Shaping a Minibinder for a Streptomyces Response Regulator

We begin with a 71-residue minibinder that rests three helices against a mostly helical patch of its target, a response regulator transcription factor from an unclassified Streptomyces. Every structure and outcome here is a prediction, with no binding experiment behind it.

The target, possibly one domain of the protein: MDLENGGSGQGGEQFVSMLTPRERQVLNGIKEGYSNRMVGRVLGISECTVKVHLHSIFIKLGATSRTEAVVAGIRSGCISLH

The starting binder: QPNSSIYFRIFMSIYRIQRPKLKKLAKKIKKAAGDDSEDEDELDQLVTQLFLKKVKSNPELNKLLQEVVND

Predicted complex (target, then binder):
């Protein structure tokens, strides 16, 4: 009975907490049409690091392409449609 | 509930139908720019840019994406 009220009311839904803040930034850059290199320059990380984040994003969202990852990310609320 | 909404599935099926043509176009664009590489990441990126541009310019596809978000 008190588990739902006594639980810290954490706002993290199982879906939104899947991507780290950095992963959300990378995915948003992909949505905006930025290359991996440009995302890396904007975020101050290497292109290689961007690729690592992208692979993690694909696994977490169950995506097999950048398009699917972007659409899944938008649907789940991880990134904005606009 | 389940992550697979009907609108998400419909939207992605449209992408899959168009992907072969978009991939051919992406390869033509790269070749015209003098890029002979077959890097799948670069190709997937360009395909994604082409598809999202089509979504922005096509009111029916844009509306369907809105349904995916609102579902």
């Amino acid at each position: 009975m008190d588990l739902e009220n006594g639980g810290s009311g954490q706002g993290g839904e199982q879906f939104v907490s899947m991507l780290t803040p950095r992963e959300r930034q990378v995915l948003n850059g992909i949505k905006e049409g930025y290359s991996n290199r440009m995302v890396g320059r904007v975020l101050g990380i290497s292109e290689c690091t961007v690729k690592v984040h992208l692979h993690s994003i694909f696994i977490k969202l169950g995506a097999t392409s950048r398009t699917e990852a972007v659409v899944a990310g938008i649907r789940s609320g991880c990134i904005s449609l606009h | 509930q389940p992550n697979s909404s009907i609108y998400f599935r419909i939207f992605m099926s449209i992408y899959r139908i168009q992907r072969p043509k978009l991939k051919k176009l992406a390869k033509k664009i790269k070749k015209a720019a003098g890029d002979d590489s077959e890097d799948e990441d670069e190709l997937d990126q360009l395909v994604t840019q082409l598809f999202l541009k089509k979504v922005k310019s096509n009111p029916e596809l844009n509306k369907l994406l809105q349904e995916v978000v609102n579902d």

The binder's first helix lays Phe8, Phe11 and Met12 around target Val71, with Tyr15 against target Thr67. Its second helix is more polar: Asp44 forms a salt bridge with target Arg66, Thr48 hydrogen-bonds to target Thr67, and Gln45 and Gln49 meet the target loop around Gly33 and Tyr34. Its third helix reaches target Arg75 and Leu81. This is our working design, and every swap is made on the binder.

Would Phe8Gly + Arg16Ser change how the binder holds its target? Phe8 lies against target Val71, Ala72 and Arg75, while Arg16 only grazes target Glu68. Yes, predicted binding is far weaker. Gly8 hardly reaches target Arg75, Ser16 has no lasting partner, and binder Thr48 loosens its hold on target Thr67, despite new contacts elsewhere. Losing the aromatic ring is a plausible cause, though the swaps come together.

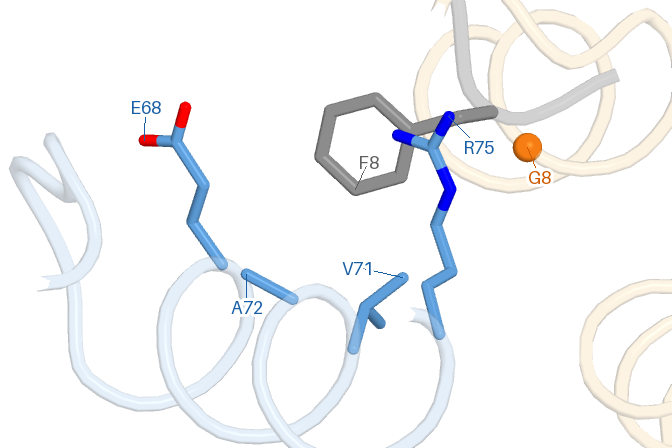
Phe8Gly beside target Glu68, Val71, Ala72 and Arg75, with the old side chain gray, the new residue orange and the target's residues blue. These views use one predicted model apiece and draw its polar contacts as dashes; the text counts only contacts that most of the models share.

Does Thr48Glu + Leu52Asp strengthen or weaken the complex? Thr48 sits against target Arg66 and hydrogen-bonds to target Thr67, while Leu52, a turn along the second helix, brushes target Lys31 and Val70. It greatly weakens the modelled complex. No reliable pose emerges, so we cannot read new contacts. Two carboxylates may be costly where close packing keeps water out.

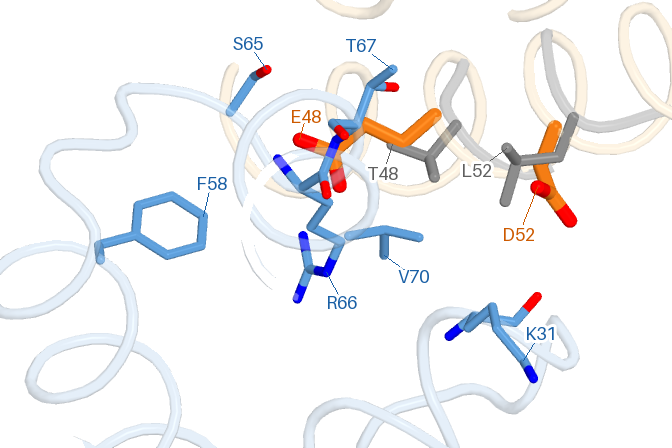
Thr48Glu + Leu52Asp overlaid on the earlier pose, near target Lys31, Arg66, Thr67 and Val70.

Is Leu52Lys likely to hurt the interaction, given the leucine's light touch on target Lys31 and Val70? Yes, it is predicted to hurt badly, and the binder's placement becomes uncertain. Such slight contacts hardly explain so large a loss, but a positive charge may be unwelcome between the target's own lysine and a nonpolar valine.

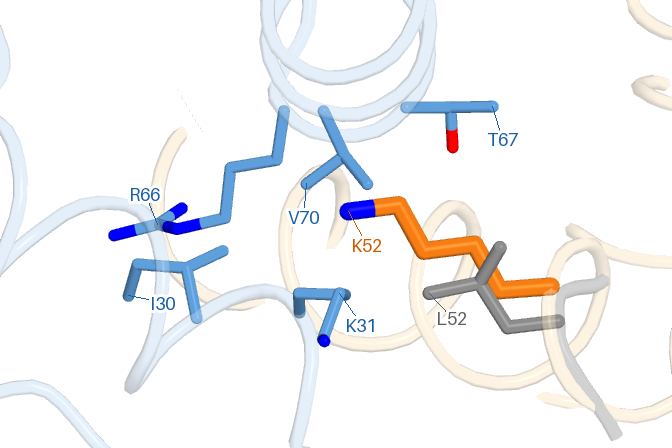
Leu52Lys overlaid on the earlier pose, with target Ile30, Lys31 and Val70.

How would you classify Met12Gln: enhancing, neutral or detrimental? The methionine, on the first helix, rests on target Glu68 and Val71. Strongly detrimental to predicted affinity, with no trustworthy arrangement of the pair. Glutamine is about as long as methionine, so the likely trouble is its polar amide, a poor cover for a valine.

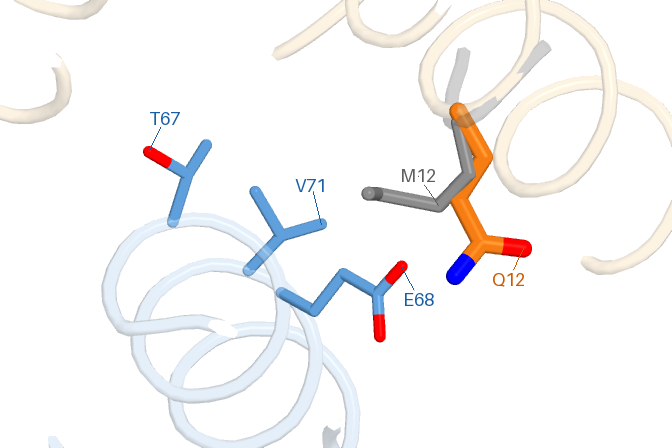
Met12Gln beside target Thr67, Glu68 and Val71.

Would Asp41Ser + Leu52Lys bind any differently from the working design? On the second helix, Asp41 skims target Lys51 and Arg66, and Leu52 skims target Lys31 and Val70. Yes, it is expected to bind far more weakly, and it finds no convincing position. Leu52Lys does comparable damage alone, so we learn little about the serine.

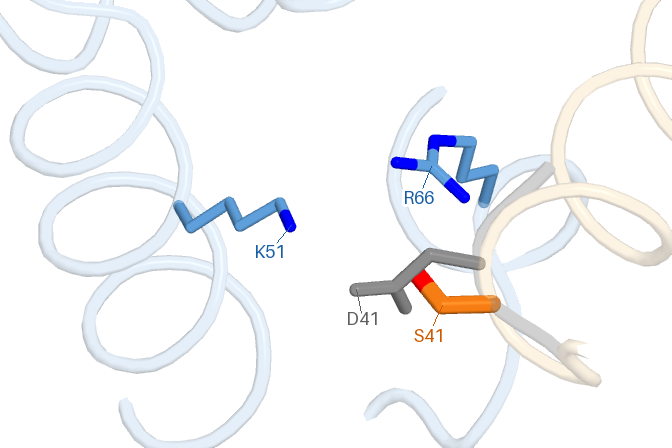
Asp41Ser overlaid on the earlier pose, near target Lys51 and Arg66.

Does Asp41Tyr + Asp44Gln tighten or loosen the complex? Asp41 has only glancing contacts, while Asp44 meets target Arg66 through packing, a salt bridge and a hydrogen bond to its backbone. It loosens the predicted complex severely, leaving the geometry unresolved. Removing both negative charges near that arginine probably matters, though the tyrosine's bulk could contribute.

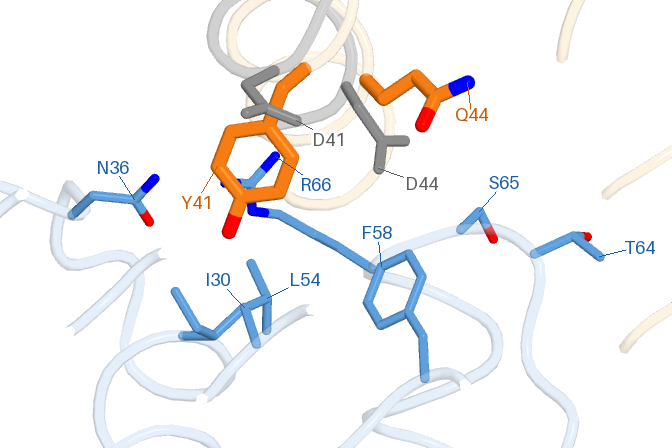
Asp41Tyr + Asp44Gln overlaid on the earlier pose, with target Asn36, Ser65 and Arg66.

Should we expect Phe51Glu + Leu52Met to hurt? Phe51 leans from the second helix onto target Thr67, and Leu52 just reaches target Lys31 and Val70. Yes, computed binding falls sharply, and the binder cannot be placed with confidence. Trading a ring for a charge looks the harsher change, since methionine stays hydrophobic, but neither is tested alone.

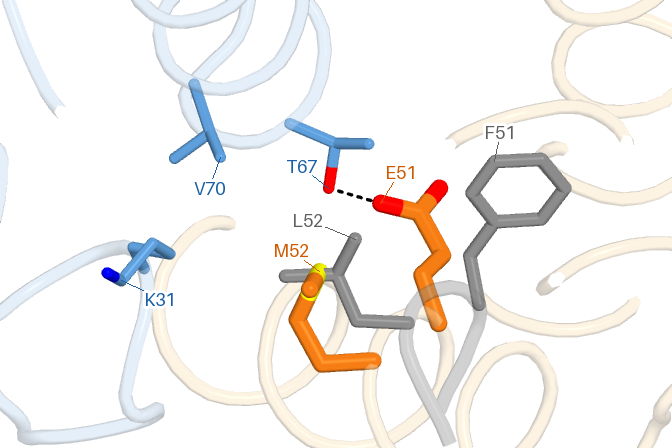
Phe51Glu + Leu52Met beside target Lys31, Thr67 and Val70.

Is Arg16Gln + Asp44Lys enhancing, neutral or detrimental? Arg16 lies at the fringe of target Glu68, and Asp44 pairs with target Arg66. Highly detrimental in the prediction, with no dependable pose to inspect. Lysine would put a positive charge beside the target's arginine, plausibly turning attraction into repulsion, although the other swap may share the blame.

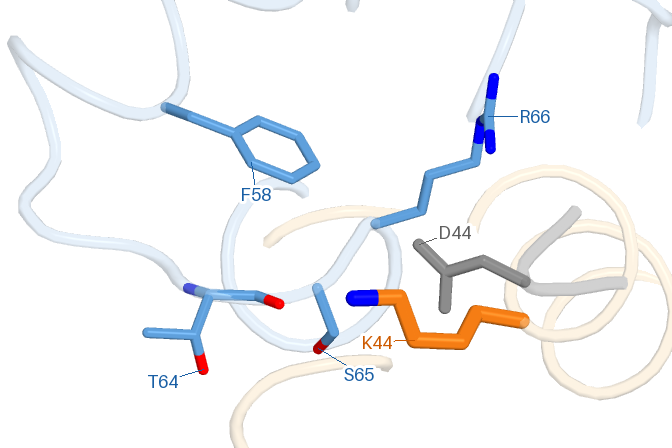
Asp44Lys overlaid on the earlier pose, near target Phe58, Thr64, Ser65 and Arg66.

Would Asn3Tyr + Met12Asn make any difference? Asn3, in the binder's opening loop, has no regular contact, while Met12 covers target Glu68 and Val71. Yes, modelled binding is much weaker, and the fit is left in doubt. The echo of Met12Gln suggests that an amide suits this position poorly, without clearing the tyrosine.

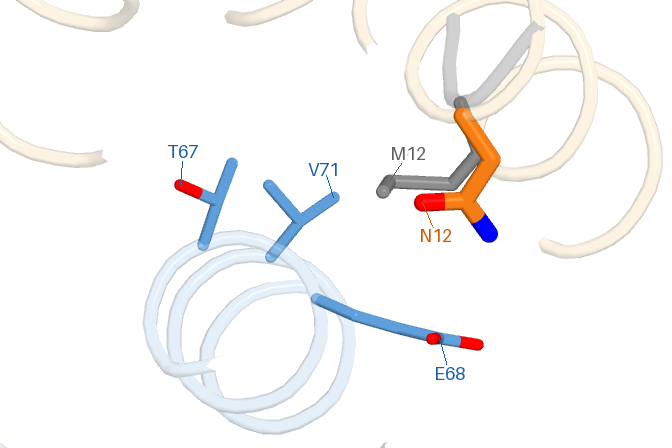
Met12Asn overlaid on the earlier pose, with target Thr67, Glu68 and Val71.

Does Phe8Glu strengthen or weaken the complex? It puts an acid in place of the ring that meets target Val71, Ala72 and Arg75. It weakens predicted binding greatly. Glu8 does form a salt bridge with target Arg75, but it gives up the valine and alanine, and binder Thr48 loses packing and a backbone hydrogen bond at target Thr67, as it does in the Gly8 design. Apparently a charge pair cannot repay the lost hydrophobic cover.

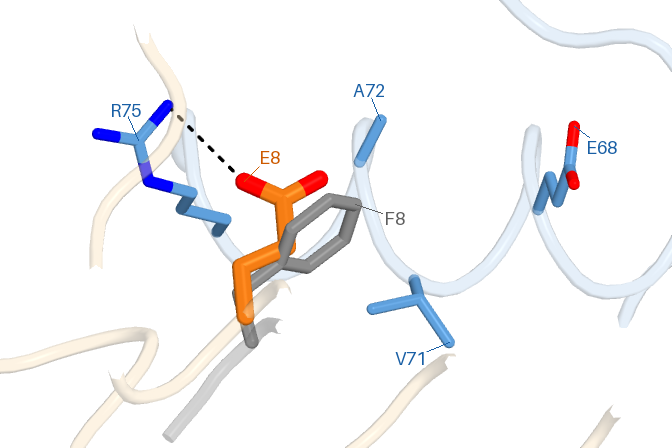
Phe8Glu beside target Glu68, Val71, Ala72 and Arg75.

Is Leu65Phe likely to hurt the interaction? This leucine sits on the third helix, against target Leu81. No, it is predicted to help, and this becomes the working design. Phe65 keeps that contact and also reaches target Val71. Elsewhere, binder Arg16 gains a salt bridge with target Glu68, and binder Val69 settles on target Ile74. The larger ring seems to fill nonpolar space that leucine leaves open, joining the first helix around the same valine.

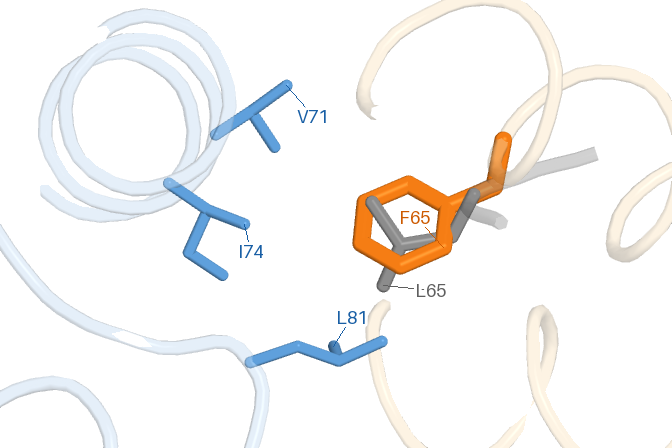
Leu65Phe with target Val71, Ile74 and Leu81.

Where would you put Ile6Pro + Gln45Asn: enhancing, neutral or detrimental? Ile6, on the first helix, has no steady partner. Gln45 now hydrogen-bonds to target Arg66 and to the target backbone at Ile30, Gly33 and Tyr34. Detrimental to computed affinity. Of those bonds, Asn45 keeps the ones to target Tyr34 and Arg66, while Pro6 stays off the interface. New contacts appear elsewhere, but binder Phe8, Asp44 and Thr48 each lose some grip. Either the shorter amide or a proline disturbing its helix could be responsible.

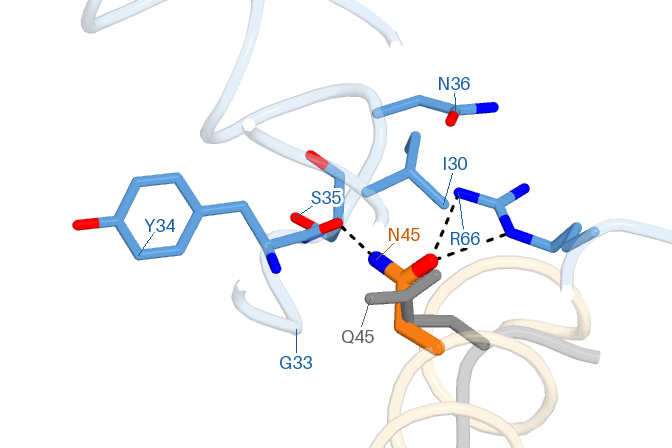
Gln45Asn with target Ile30, Gly33, Tyr34, Ser35, Asn36 and Arg66.

Would Gln45Lys + Phe51Tyr bind differently from the working design? Gln45 links the target's Gly33 loop with its Arg66, and Phe51 rests on target Thr67. Yes, far more weakly by prediction, with no well-defined pose. Lysine cannot accept hydrogen bonds as glutamine does, and it brings positive charge toward an arginine. That is a reasonable suspect, though the tyrosine's hydroxyl is not tested separately.

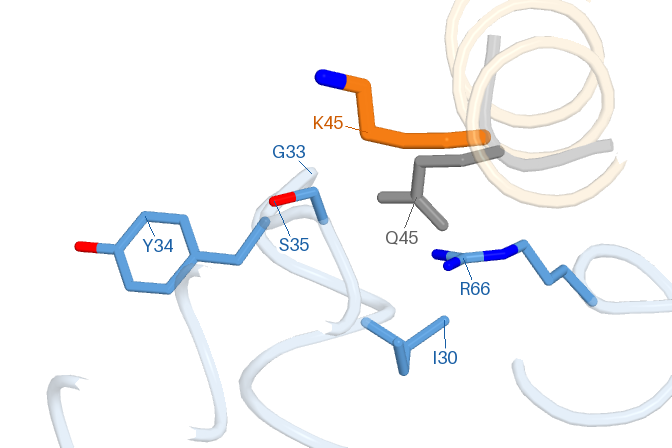
Gln45Lys beside target Ile30, Gly33, Tyr34 and Arg66.

Does Gln45Asn alone strengthen or weaken the complex? It shortens the side chain that bonds to target Ile30, Gly33, Tyr34 and Arg66. It weakens the modelled complex. Asn45 retains only packing against target Gly33 and the bond to the backbone of target Tyr34. With no proline to confuse matters and the same amide chemistry, we can infer that glutamine's reach is what counts.

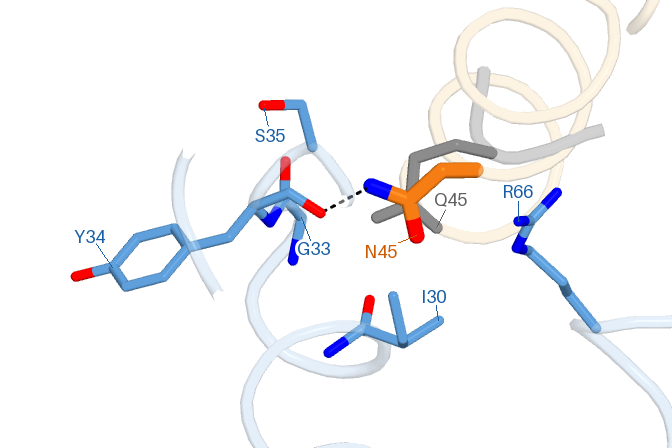
Gln45Asn beside target Ile30, Gly33, Tyr34 and Arg66.

Would you expect Thr48Asp + Gln49Leu to hurt? Thr48 hydrogen-bonds to both the side chain and the backbone of target Thr67, and Gln49 to the target backbone at Ile30 and Lys31. Yes, the predicted loss is large, and no credible docking remains. Leucine's side chain cannot hydrogen-bond, and aspartate lacks threonine's donor hydroxyl and its methyl group, so either swap could undo the fit.

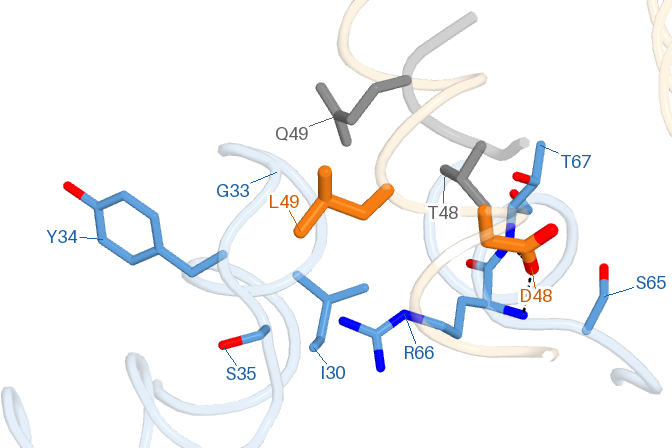
Thr48Asp + Gln49Leu with target Ile30, Gly33, Arg66 and Thr67.

Is Asn3Phe enhancing, neutral or detrimental? In the present working design, this loop asparagine hydrogen-bonds to the backbone of target Leu61. Detrimental to predicted affinity. Phe3 finds no stable contact in exchange. The lost bond may matter, but it is absent from the starting design, so that explanation is tentative.

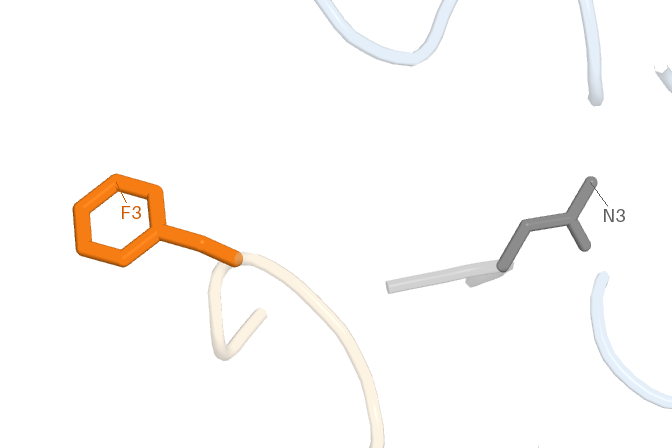
Asn3Phe with the old binder overlaid on the new pose and no target residue near enough to draw.

Would Tyr15Phe + Val69Ala alter binding? Tyr15 both touches and hydrogen-bonds to target Thr67, while Val69, on the third helix, lies against target Ile74. Yes, predicted binding is stronger, and both swaps join Leu65Phe in the working design. Phe15 keeps its packing without the hydrogen bond, Ala69 only brushes target Ile74, Arg75 and Leu81, and binder Gln45 loses its bond to the backbone of target Gly33. These contacts do not explain the gain, and neither swap can claim it alone.

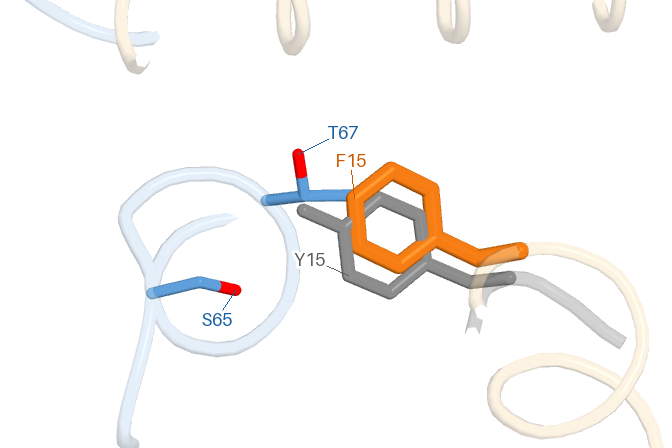
Tyr15Phe beside target Ser65 and Thr67.

Does Met12Arg strengthen or weaken the complex? The methionine now nestles against target Thr67, Glu68 and Val71. It weakens the computed complex drastically, leaving the binder without a reliable position. You might imagine arginine pairing with the target's glutamate, but the result fits the glutamine and asparagine designs: this site appears to need a nonpolar side chain.

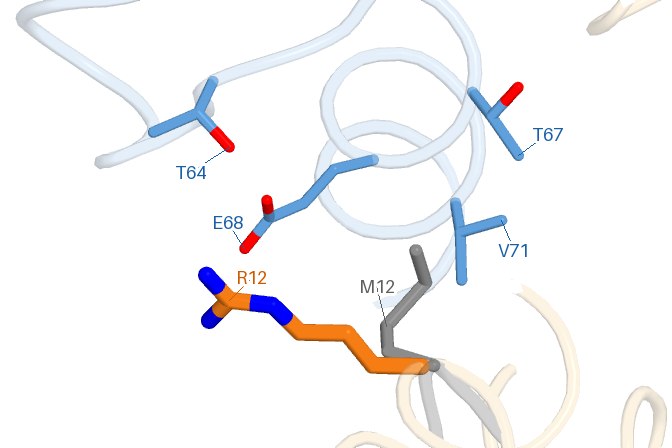
Met12Arg overlaid on the earlier pose, near target Thr64, Thr67, Glu68 and Val71.

Is Asn3Phe + Ala69Val likely to hurt? Asn3 now has no persistent contact, and Ala69 lightly meets target Ile74, Arg75 and Leu81. Yes, it is predicted to hurt. Phe3 remains unengaged. Val69 regains target Ile74 while binder Phe65 loses it, and binder Gln45 recovers its bond to target Gly33. Perhaps valine competes with the ring for space, but Asn3Phe is unfavorable by itself, so we cannot be sure.

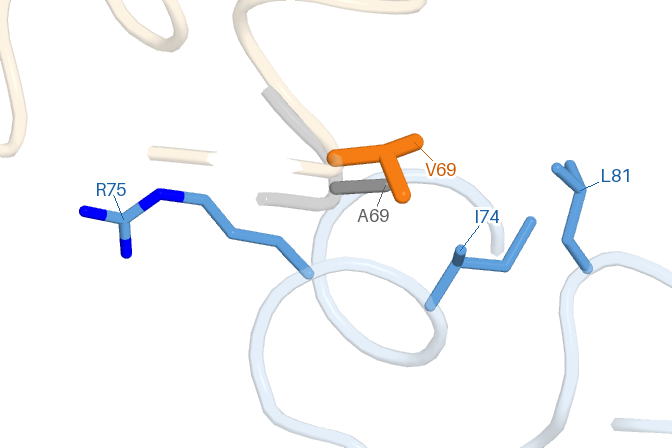
Ala69Val with target Ile74, Arg75 and Leu81.

The best design overall carries Tyr15Phe + Leu65Phe + Val69Ala. It has a confidently modelled interface and is predicted to bind far better than the start.

Its sequence: QPNSSIYFRIFMSIFRIQRPKLKKLAKKIKKAAGDDSEDEDELDQLVTQLFLKKVKSNPELNKLFQEVAND

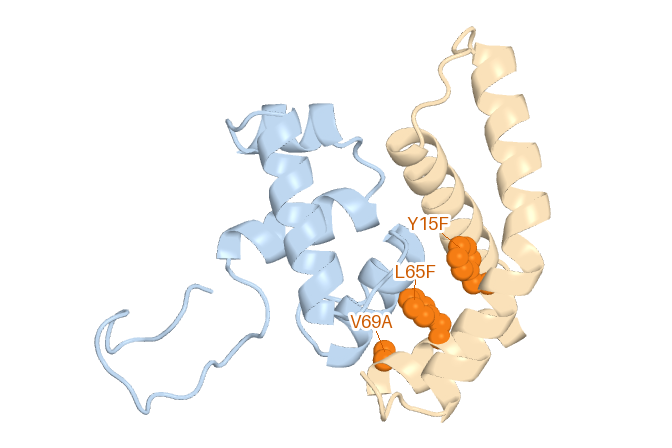
The whole final complex, with the target pale blue, the binder pale orange and the changed side chains Phe15, Phe65 and Ala69 as orange spheres.

So what does this target want from a binder? The predictions favor hydrophobic cover around target Val71, supplied by binder Phe8, Phe11 and Met12 and extended toward target Ile74 and Leu81 by an aromatic ring at binder position 65. Beside target Thr67, they favor the rings of binder Phe15 and Phe51, although the preference for Phe15 over tyrosine is seen only together with the small Ala69.

They also favor a precise polar fit along the binder's second helix: an acid at position 44 for target Arg66, threonine at 48 for target Thr67, and glutamines at 45 and 49 to reach the target backbone between Ile30 and Tyr34. Of these, only position 45 is tested alone. They argue against polar or charged replacements at binder positions 8 and 12, even with an opposite charge nearby, against shortening Gln45, and against lysine at 52 or phenylalanine at 3, where sparse contacts might tempt you to think anything would do.